# Side chains at the interface: a minibinder for an anti-sigma factor antagonist

The surface we are covering is almost entirely helical. One stretch runs from a pair of serines and a glycine, past valines and aromatic rings, to a lysine and an arginine. Beside it lies a patch of leucines, with a histidine and another arginine among them. This surface belongs to our target, an anti-sigma factor antagonist from Hyphomicrobiales.

Here is the target's sequence: MPKVVKIPGDMDAASMADLKTMFENLGSSSQDVVLDLSEVDFMDSSGVGGIVFLYKRLRVNGFKLRLSGAQGQVLQLLTHLRLSDLIDGGTP

And here is the starting minibinder, 74 residues long: PTLVEQAQQAFERFLEEPEFTEEAVLAFYNTAERVARELKASEGFDPNDDDSIEVFLFRDLARFLVREAAAANQ

All the structures and binding effects I describe come from computer prediction, and none has been measured in a laboratory.

The binder meets the target with its first helix, the loop that follows, and its third helix. At each step we compare a variant with the parent, meaning the best design so far.

## Phenylalanine 14 to aspartate

The thing to know about phenylalanine 14 to aspartate is that it greatly weakens the predicted interaction. In the parent, this first-helix ring lies against the target's Val52 and Lys56, and its backbone hydrogen-bonds to that lysine. With aspartate, the binder cannot be placed reliably. Presumably a short, charged group cannot replace that nonpolar cover, even with a lysine nearby.

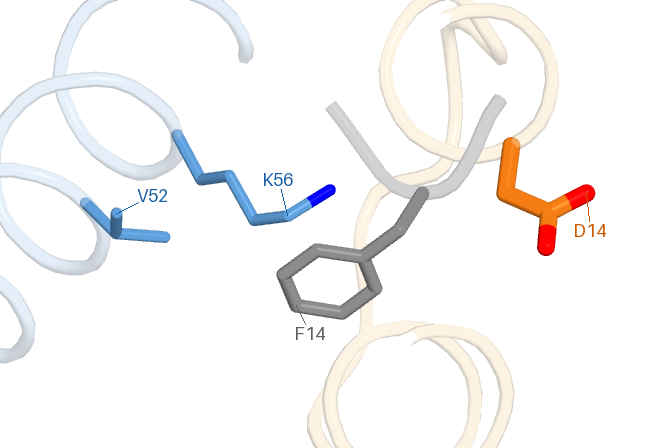
Phenylalanine 14 to aspartate, laid onto the parent's pose, with the old side chain gray, the new one orange, and the target's Val52 and Lys56 blue. Here and below, any dashes link polar atoms that lie close in one sampled model; the description keeps to bonds found in a majority of the models.

## Leucine 61 to alanine

Consider leucine 61 to alanine, which tends to worsen predicted binding. The leucine reaches from the third helix to the target's Val48, whereas alanine only grazes Ser45, Val48 and Gly49. The binder's Leu57 also loses touch with the target's His80. A methyl group is probably too small for this space.

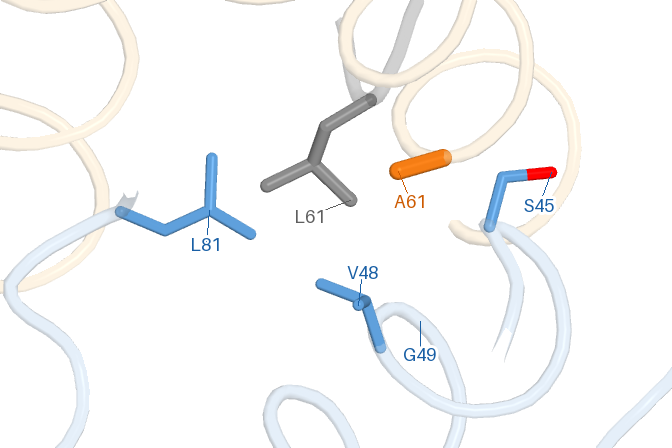
Leucine 61 to alanine, with the target's Ser45, Val48, Gly49 and Leu81.

## Phenylalanine 64 to histidine

For phenylalanine 64 to histidine, the computed verdict is beneficial. The old ring, on the third helix, covers the target's Ser45, Ser46 and Gly49, and histidine keeps just the serines. A smaller, polar ring may suit their hydroxyl groups better, although no new hydrogen bond appears. This variant becomes the parent.

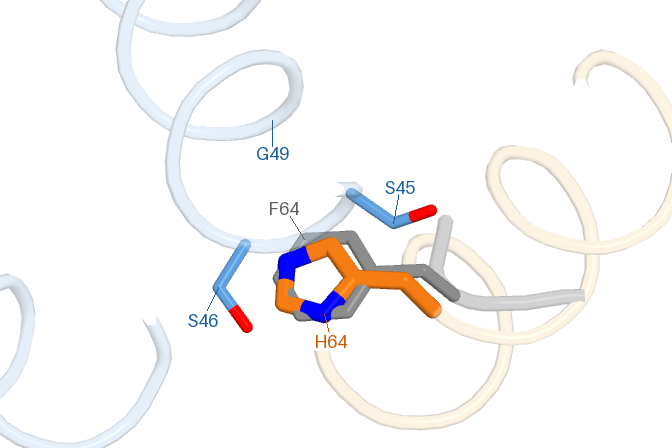
Phenylalanine 64 to histidine, beside the target's Ser45, Ser46 and Gly49.

## Glutamate 68 to tryptophan

The point about glutamate 68 to tryptophan is that it weakens the modelled interaction. The third-helix glutamate has no lasting contact with the target, while tryptophan reaches its Met16, Lys20, Phe23, Gly50 and Phe53. The binder's Leu65 also settles against the target's Gly49 and Val52, but the binder's Leu15 leaves that valine. Perhaps the bulky ring disturbs the existing fit, so covering more surface brings no reward.

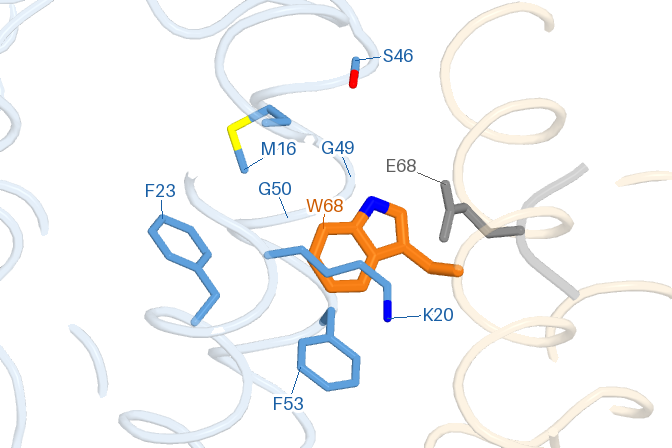
Glutamate 68 to tryptophan, among target residues including Met16, Lys20, Phe23, Gly50 and Phe53.

## Aspartate 60 to methionine

Take aspartate 60 to methionine, which is expected to worsen binding. Either side chain, here on the third helix, merely brushes the target's Ser45. Elsewhere, the binder's Asp50 meets the target's His80, and the binder's Glu54 loses a salt bridge to the target's Arg82. These contacts do not clearly explain the result.

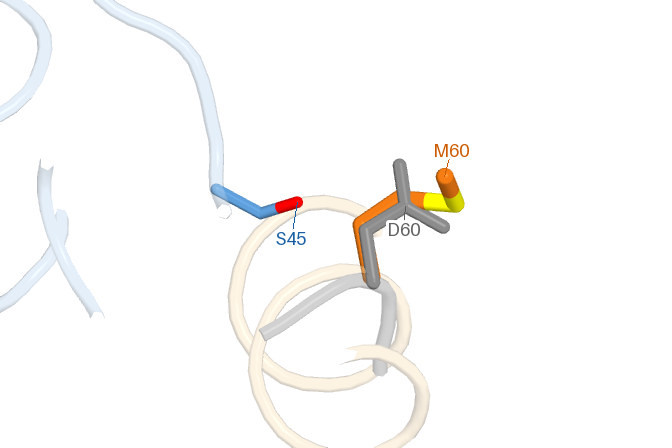
Aspartate 60 to methionine, near the target's Ser45.

## Leucine 57 to asparagine

On leucine 57 to asparagine, the prediction comes back detrimental. This third-helix leucine rests on the target's Leu77 and His80. Asparagine touches Leu77 and Leu81 instead, and the binder's Glu54 loses its hydrogen bond to the target's His80. A polar amide is likely a poor partner for those leucines.

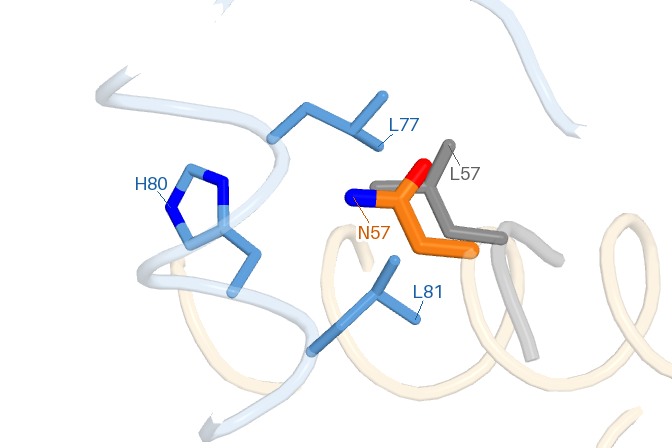
Leucine 57 to asparagine, with the target's Leu77, His80 and Leu81.

## Leucine 57 to proline

The thing to know about leucine 57 to proline is that it weakens the predicted interaction too. Proline gives up the target's Leu77 and His80 for Leu81. The binder's Glu54 loses its hold on the target's His80 and Arg82, though the binder's Gln8 gains a hydrogen bond to that arginine. Proline lacks a backbone amide hydrogen, so it may distort the helix.

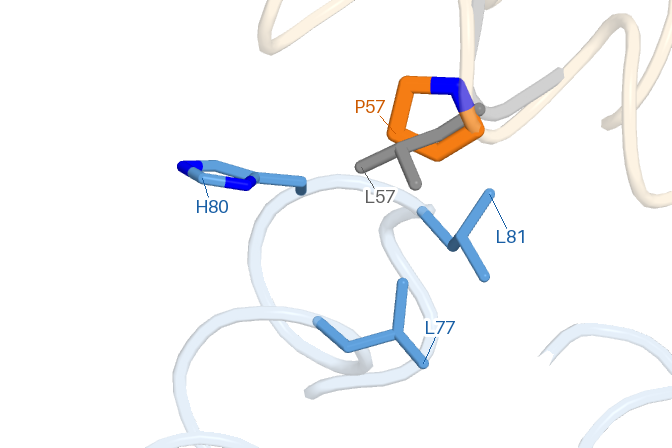
Leucine 57 to proline, with the target's Leu77, His80 and Leu81.

## Glutamate 17 to proline

Now consider glutamate 17 to proline, which tends to leave predicted binding alone. This loop position hydrogen-bonds to the target's Lys56 through its backbone, and proline preserves the bond, which may explain the tolerance. The binder's Pro18 gains contact with the target's Arg59 and Val60, and the backbone of the binder's Glu19 bonds to the same lysine, while the binder's Leu15 slips off the target's Val52. We keep the parent.

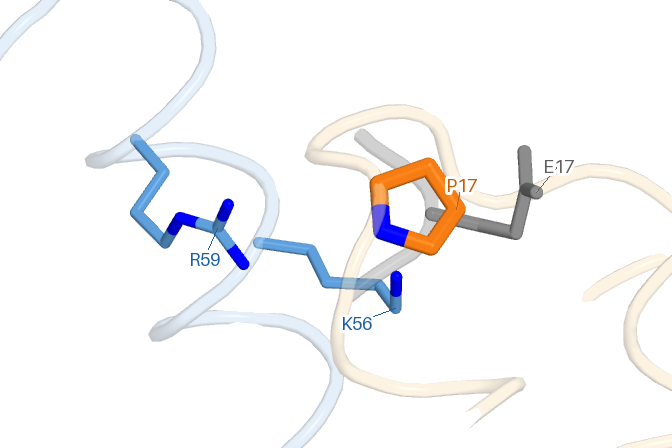
Glutamate 17 to proline, beside the target's Lys56 and Arg59.

## Leucine 61 to asparagine

For leucine 61 to asparagine, the computed verdict is severely detrimental. Leucine sits against the target's Val48, but the variant yields no trustworthy arrangement to inspect. Since alanine costs less here, I infer that adding polarity hurts even more than removing bulk.

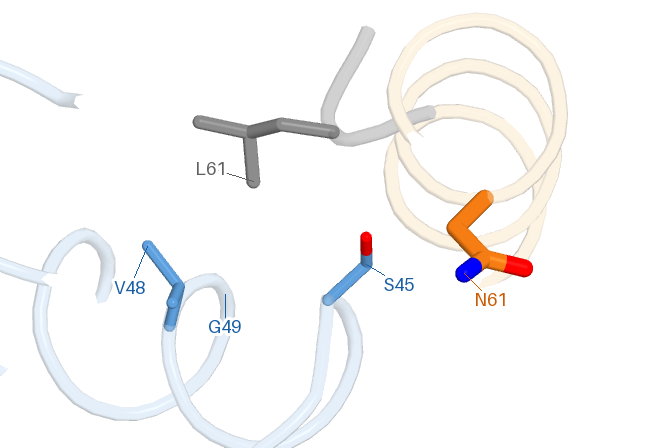
Leucine 61 to asparagine, laid onto the parent's pose, with the target's Ser45, Val48 and Gly49.

## Phenylalanine 11 to asparagine

What matters about phenylalanine 11 to asparagine is that it weakens the modelled interaction. The first-helix ring lies against the target's Val52 and Leu83, and asparagine trades this for a hydrogen bond to the backbone of the target's Leu81. Among other shifts, the binder's Leu15 leaves the target's Tyr55 and meets Leu83. The new bond apparently cannot repay the lost hydrophobic contact.

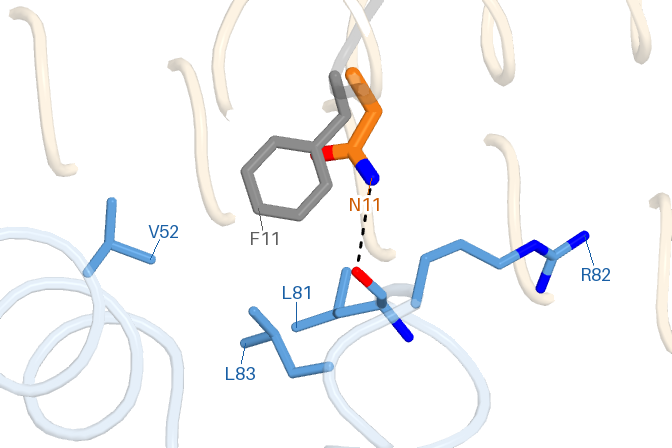
Phenylalanine 11 to asparagine, with the target's Val52, Leu81, Arg82 and Leu83.

## Glutamate 54 to arginine

Consider glutamate 54 to arginine, which is expected to leave binding much as it is. The third-helix glutamate touches and hydrogen-bonds to the target's His80 and forms a salt bridge with Arg82. Arginine stays against the histidine and bonds to its backbone, but puts positive charge near the target's Arg82.

Meanwhile, the binder's Phe11 leaves the target's Val52 and, along with the binder's Glu12, reaches the target's Leu86. Either the salt bridge is worth little or such shifts offset its loss. The parent stays.

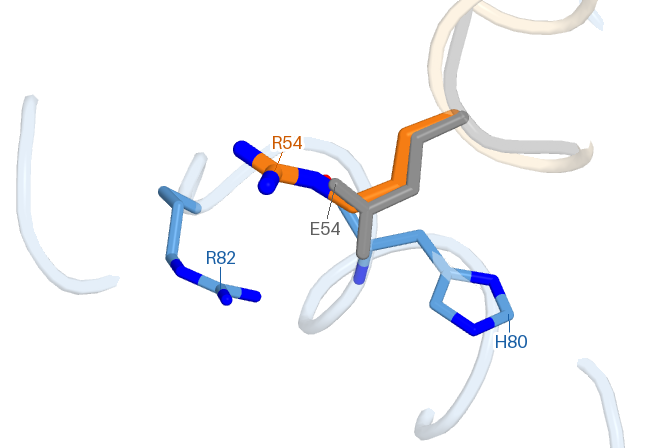
Glutamate 54 to arginine, beside the target's His80 and Arg82.

## Glutamine 8 to arginine

On glutamine 8 to arginine, the predicted verdict is detrimental. Both side chains reach from the first helix to the target's Arg82, but the new one brings a like charge. The binder's Glu54 also loses its hydrogen bond to the target's His80. Repulsion is a plausible cause, with no new contacts to compensate.

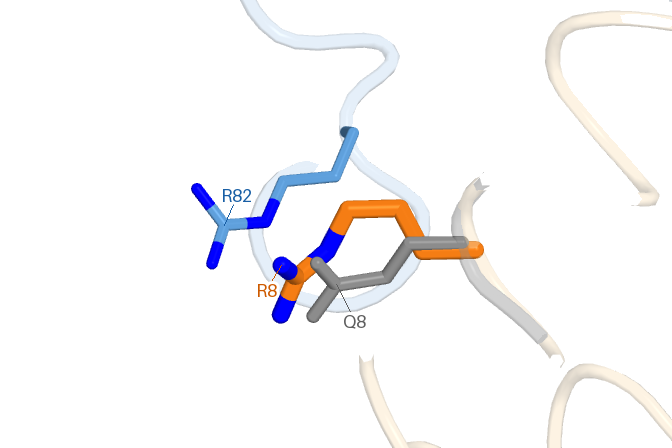
Glutamine 8 to arginine, next to the target's Arg82.

## Leucine 57 to tyrosine

The thing to know about leucine 57 to tyrosine is that it weakens the computed interaction. Tyrosine keeps the target's Leu77 and His80 and adds Leu81, so the contacts alone do not explain the decline. With asparagine and proline also falling short, the site seems to prefer leucine's particular size and shape.

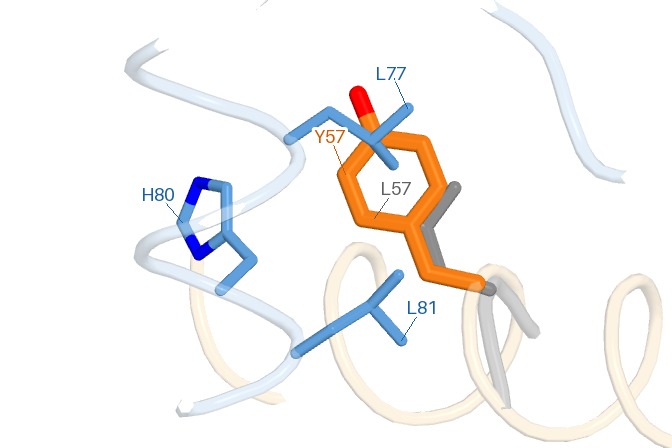
Leucine 57 to tyrosine, with the target's Leu77, His80 and Leu81.

## Leucine 65 to phenylalanine

Take leucine 65 to phenylalanine, which tends to improve predicted binding. From the third helix, leucine hardly reaches the target's Gly49, whereas the ring rests on both Gly49 and Val52. The binder's Phe20 also takes over from its Phe14 against that valine. Glycine has no side chain, so it probably leaves a shallow hollow that a flat ring can fill. We carry this change forward alongside His64.

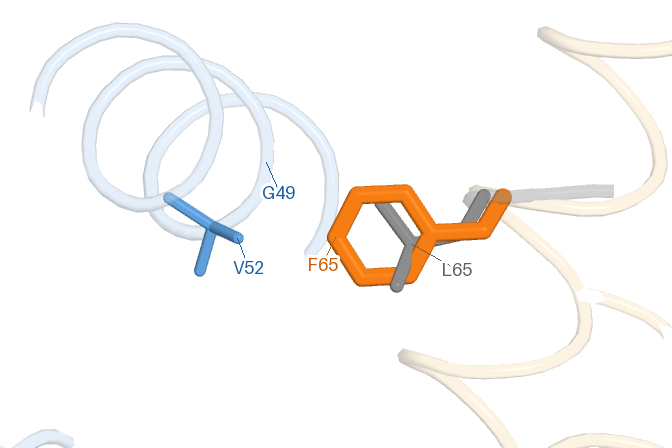
Leucine 65 to phenylalanine, with the target's Gly49 and Val52.

## Glutamate 16 to tryptophan

For glutamate 16 to tryptophan, the computed effect is inconsequential. At the end of the first helix, both residues hydrogen-bond to the target's Arg59 through the backbone, so the side chain may matter little. The binder's Phe11, Glu12 and Leu15 gain contact with the target's Leu86 without evident benefit, and we keep glutamate.

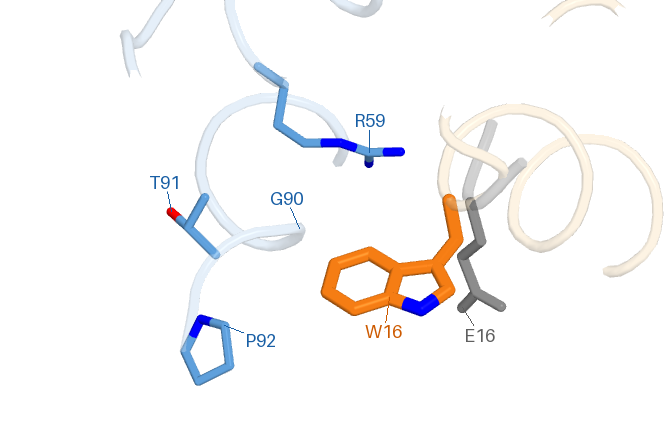
Glutamate 16 to tryptophan, with the target's Arg59, Gly90, Thr91 and Pro92.

## Glutamate 54 to serine

The point about glutamate 54 to serine is that it strengthens the predicted interaction. Serine gives up glutamate's salt bridge to the target's Arg82 and its packing against His80, but hydrogen-bonds to both the backbone and the side chain of that histidine. The binder's Phe11, Glu12 and Leu15 also reach the target's Leu86.

Those same leucine contacts bring no gain in the previous step, so the likelier explanation is how a short hydroxyl side chain fits the histidine. This variant becomes the parent.

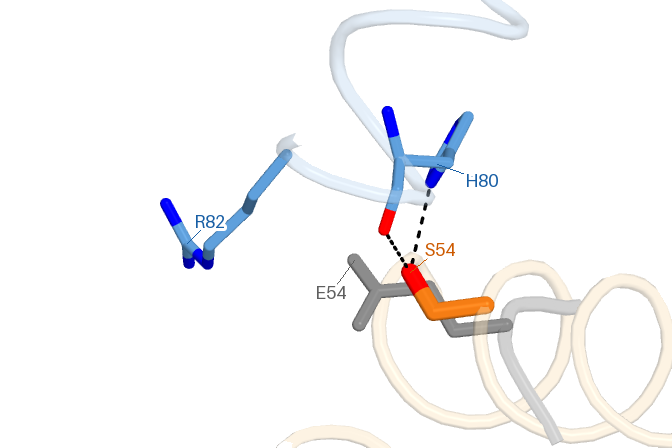
Glutamate 54 to serine, beside the target's His80 and Arg82.

## Phenylalanine 11 to leucine

Consider phenylalanine 11 to leucine, which tends to leave modelled binding alone. The ring touches the target's Val52, Leu83 and Leu86, and leucine retains only Leu83, while the binder's Leu57 picks up the target's Leu81. Set beside the asparagine result, this suggests that hydrophobic character matters more here than aromaticity. We stay with phenylalanine.

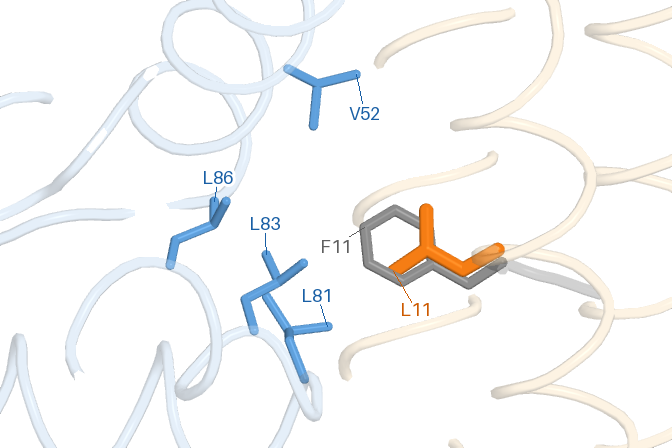
Phenylalanine 11 to leucine, with the target's Val52, Leu81, Leu83 and Leu86.

## Leucine 15 to valine

On leucine 15 to valine, the prediction comes back detrimental. Both first-helix side chains touch the target's Val52, Tyr55 and Leu86, but the backbone hydrogen bond moves from the target's Arg59 to Lys56. The binder's Phe14 stops resting against that lysine, although its Leu61 gains the target's Leu81. Valine, shorter and branched close to the backbone, may seat the helix less well.

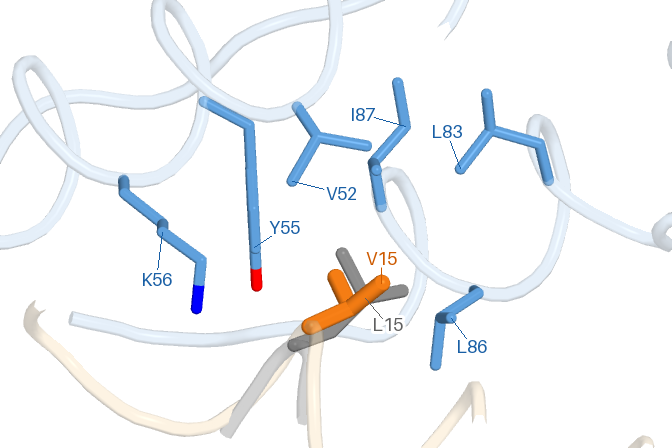
Leucine 15 to valine, among target residues including Val52, Tyr55, Lys56 and Leu86.

## What this target wants from a binder

The best design in the series combines phenylalanine 64 to histidine, leucine 65 to phenylalanine and glutamate 54 to serine. It ranks far above the start in predicted binding, and its interface is modelled with confidence.

Here is its sequence: PTLVEQAQQAFERFLEEPEFTEEAVLAFYNTAERVARELKASEGFDPNDDDSISVFLFRDLARHFVREAAAANQ

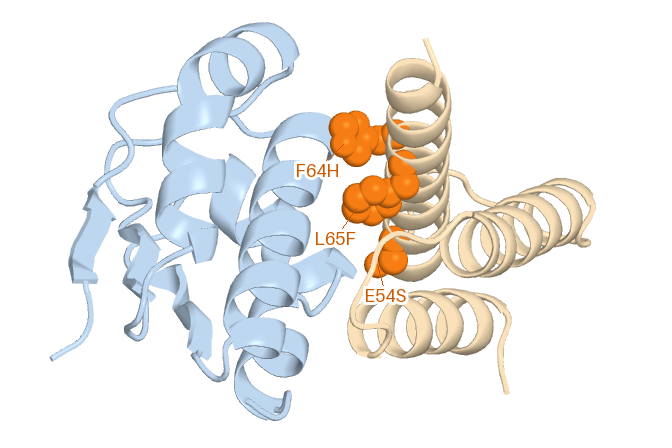
The whole final complex, with the target pale blue, the binder pale orange, and the side chains that differ from the start as orange spheres.

The predictions favor a hydrophobic center. On the binder's first helix, that means phenylalanine or leucine at 11, phenylalanine at 14 and leucine at 15, covering the region around the target's Val52, Tyr55, Lys56 and Leu83. On the third helix, it means leucines at 57 and 61, against the target's Leu77 and Val48, and phenylalanine at 65, over the target's Gly49.

Where the target turns polar, the predictions favor modestly sized polar partners: serine at 54 for the target's His80, and histidine at 64 for its Ser45 and Ser46. Binder positions 16 and 17 meet the target's Arg59 and Lys56 through the backbone and tolerate the replacements tried.

What the predictions advise against, above all, is aspartate at binder position 14 or asparagine at 61. They also disfavor asparagine at 11, shorter side chains at 15 and 61, every replacement tried at 57, arginine at 8, methionine at 60 and tryptophan at 68. On this surface, they reward matching each side chain to its patch more reliably than simply adding contact.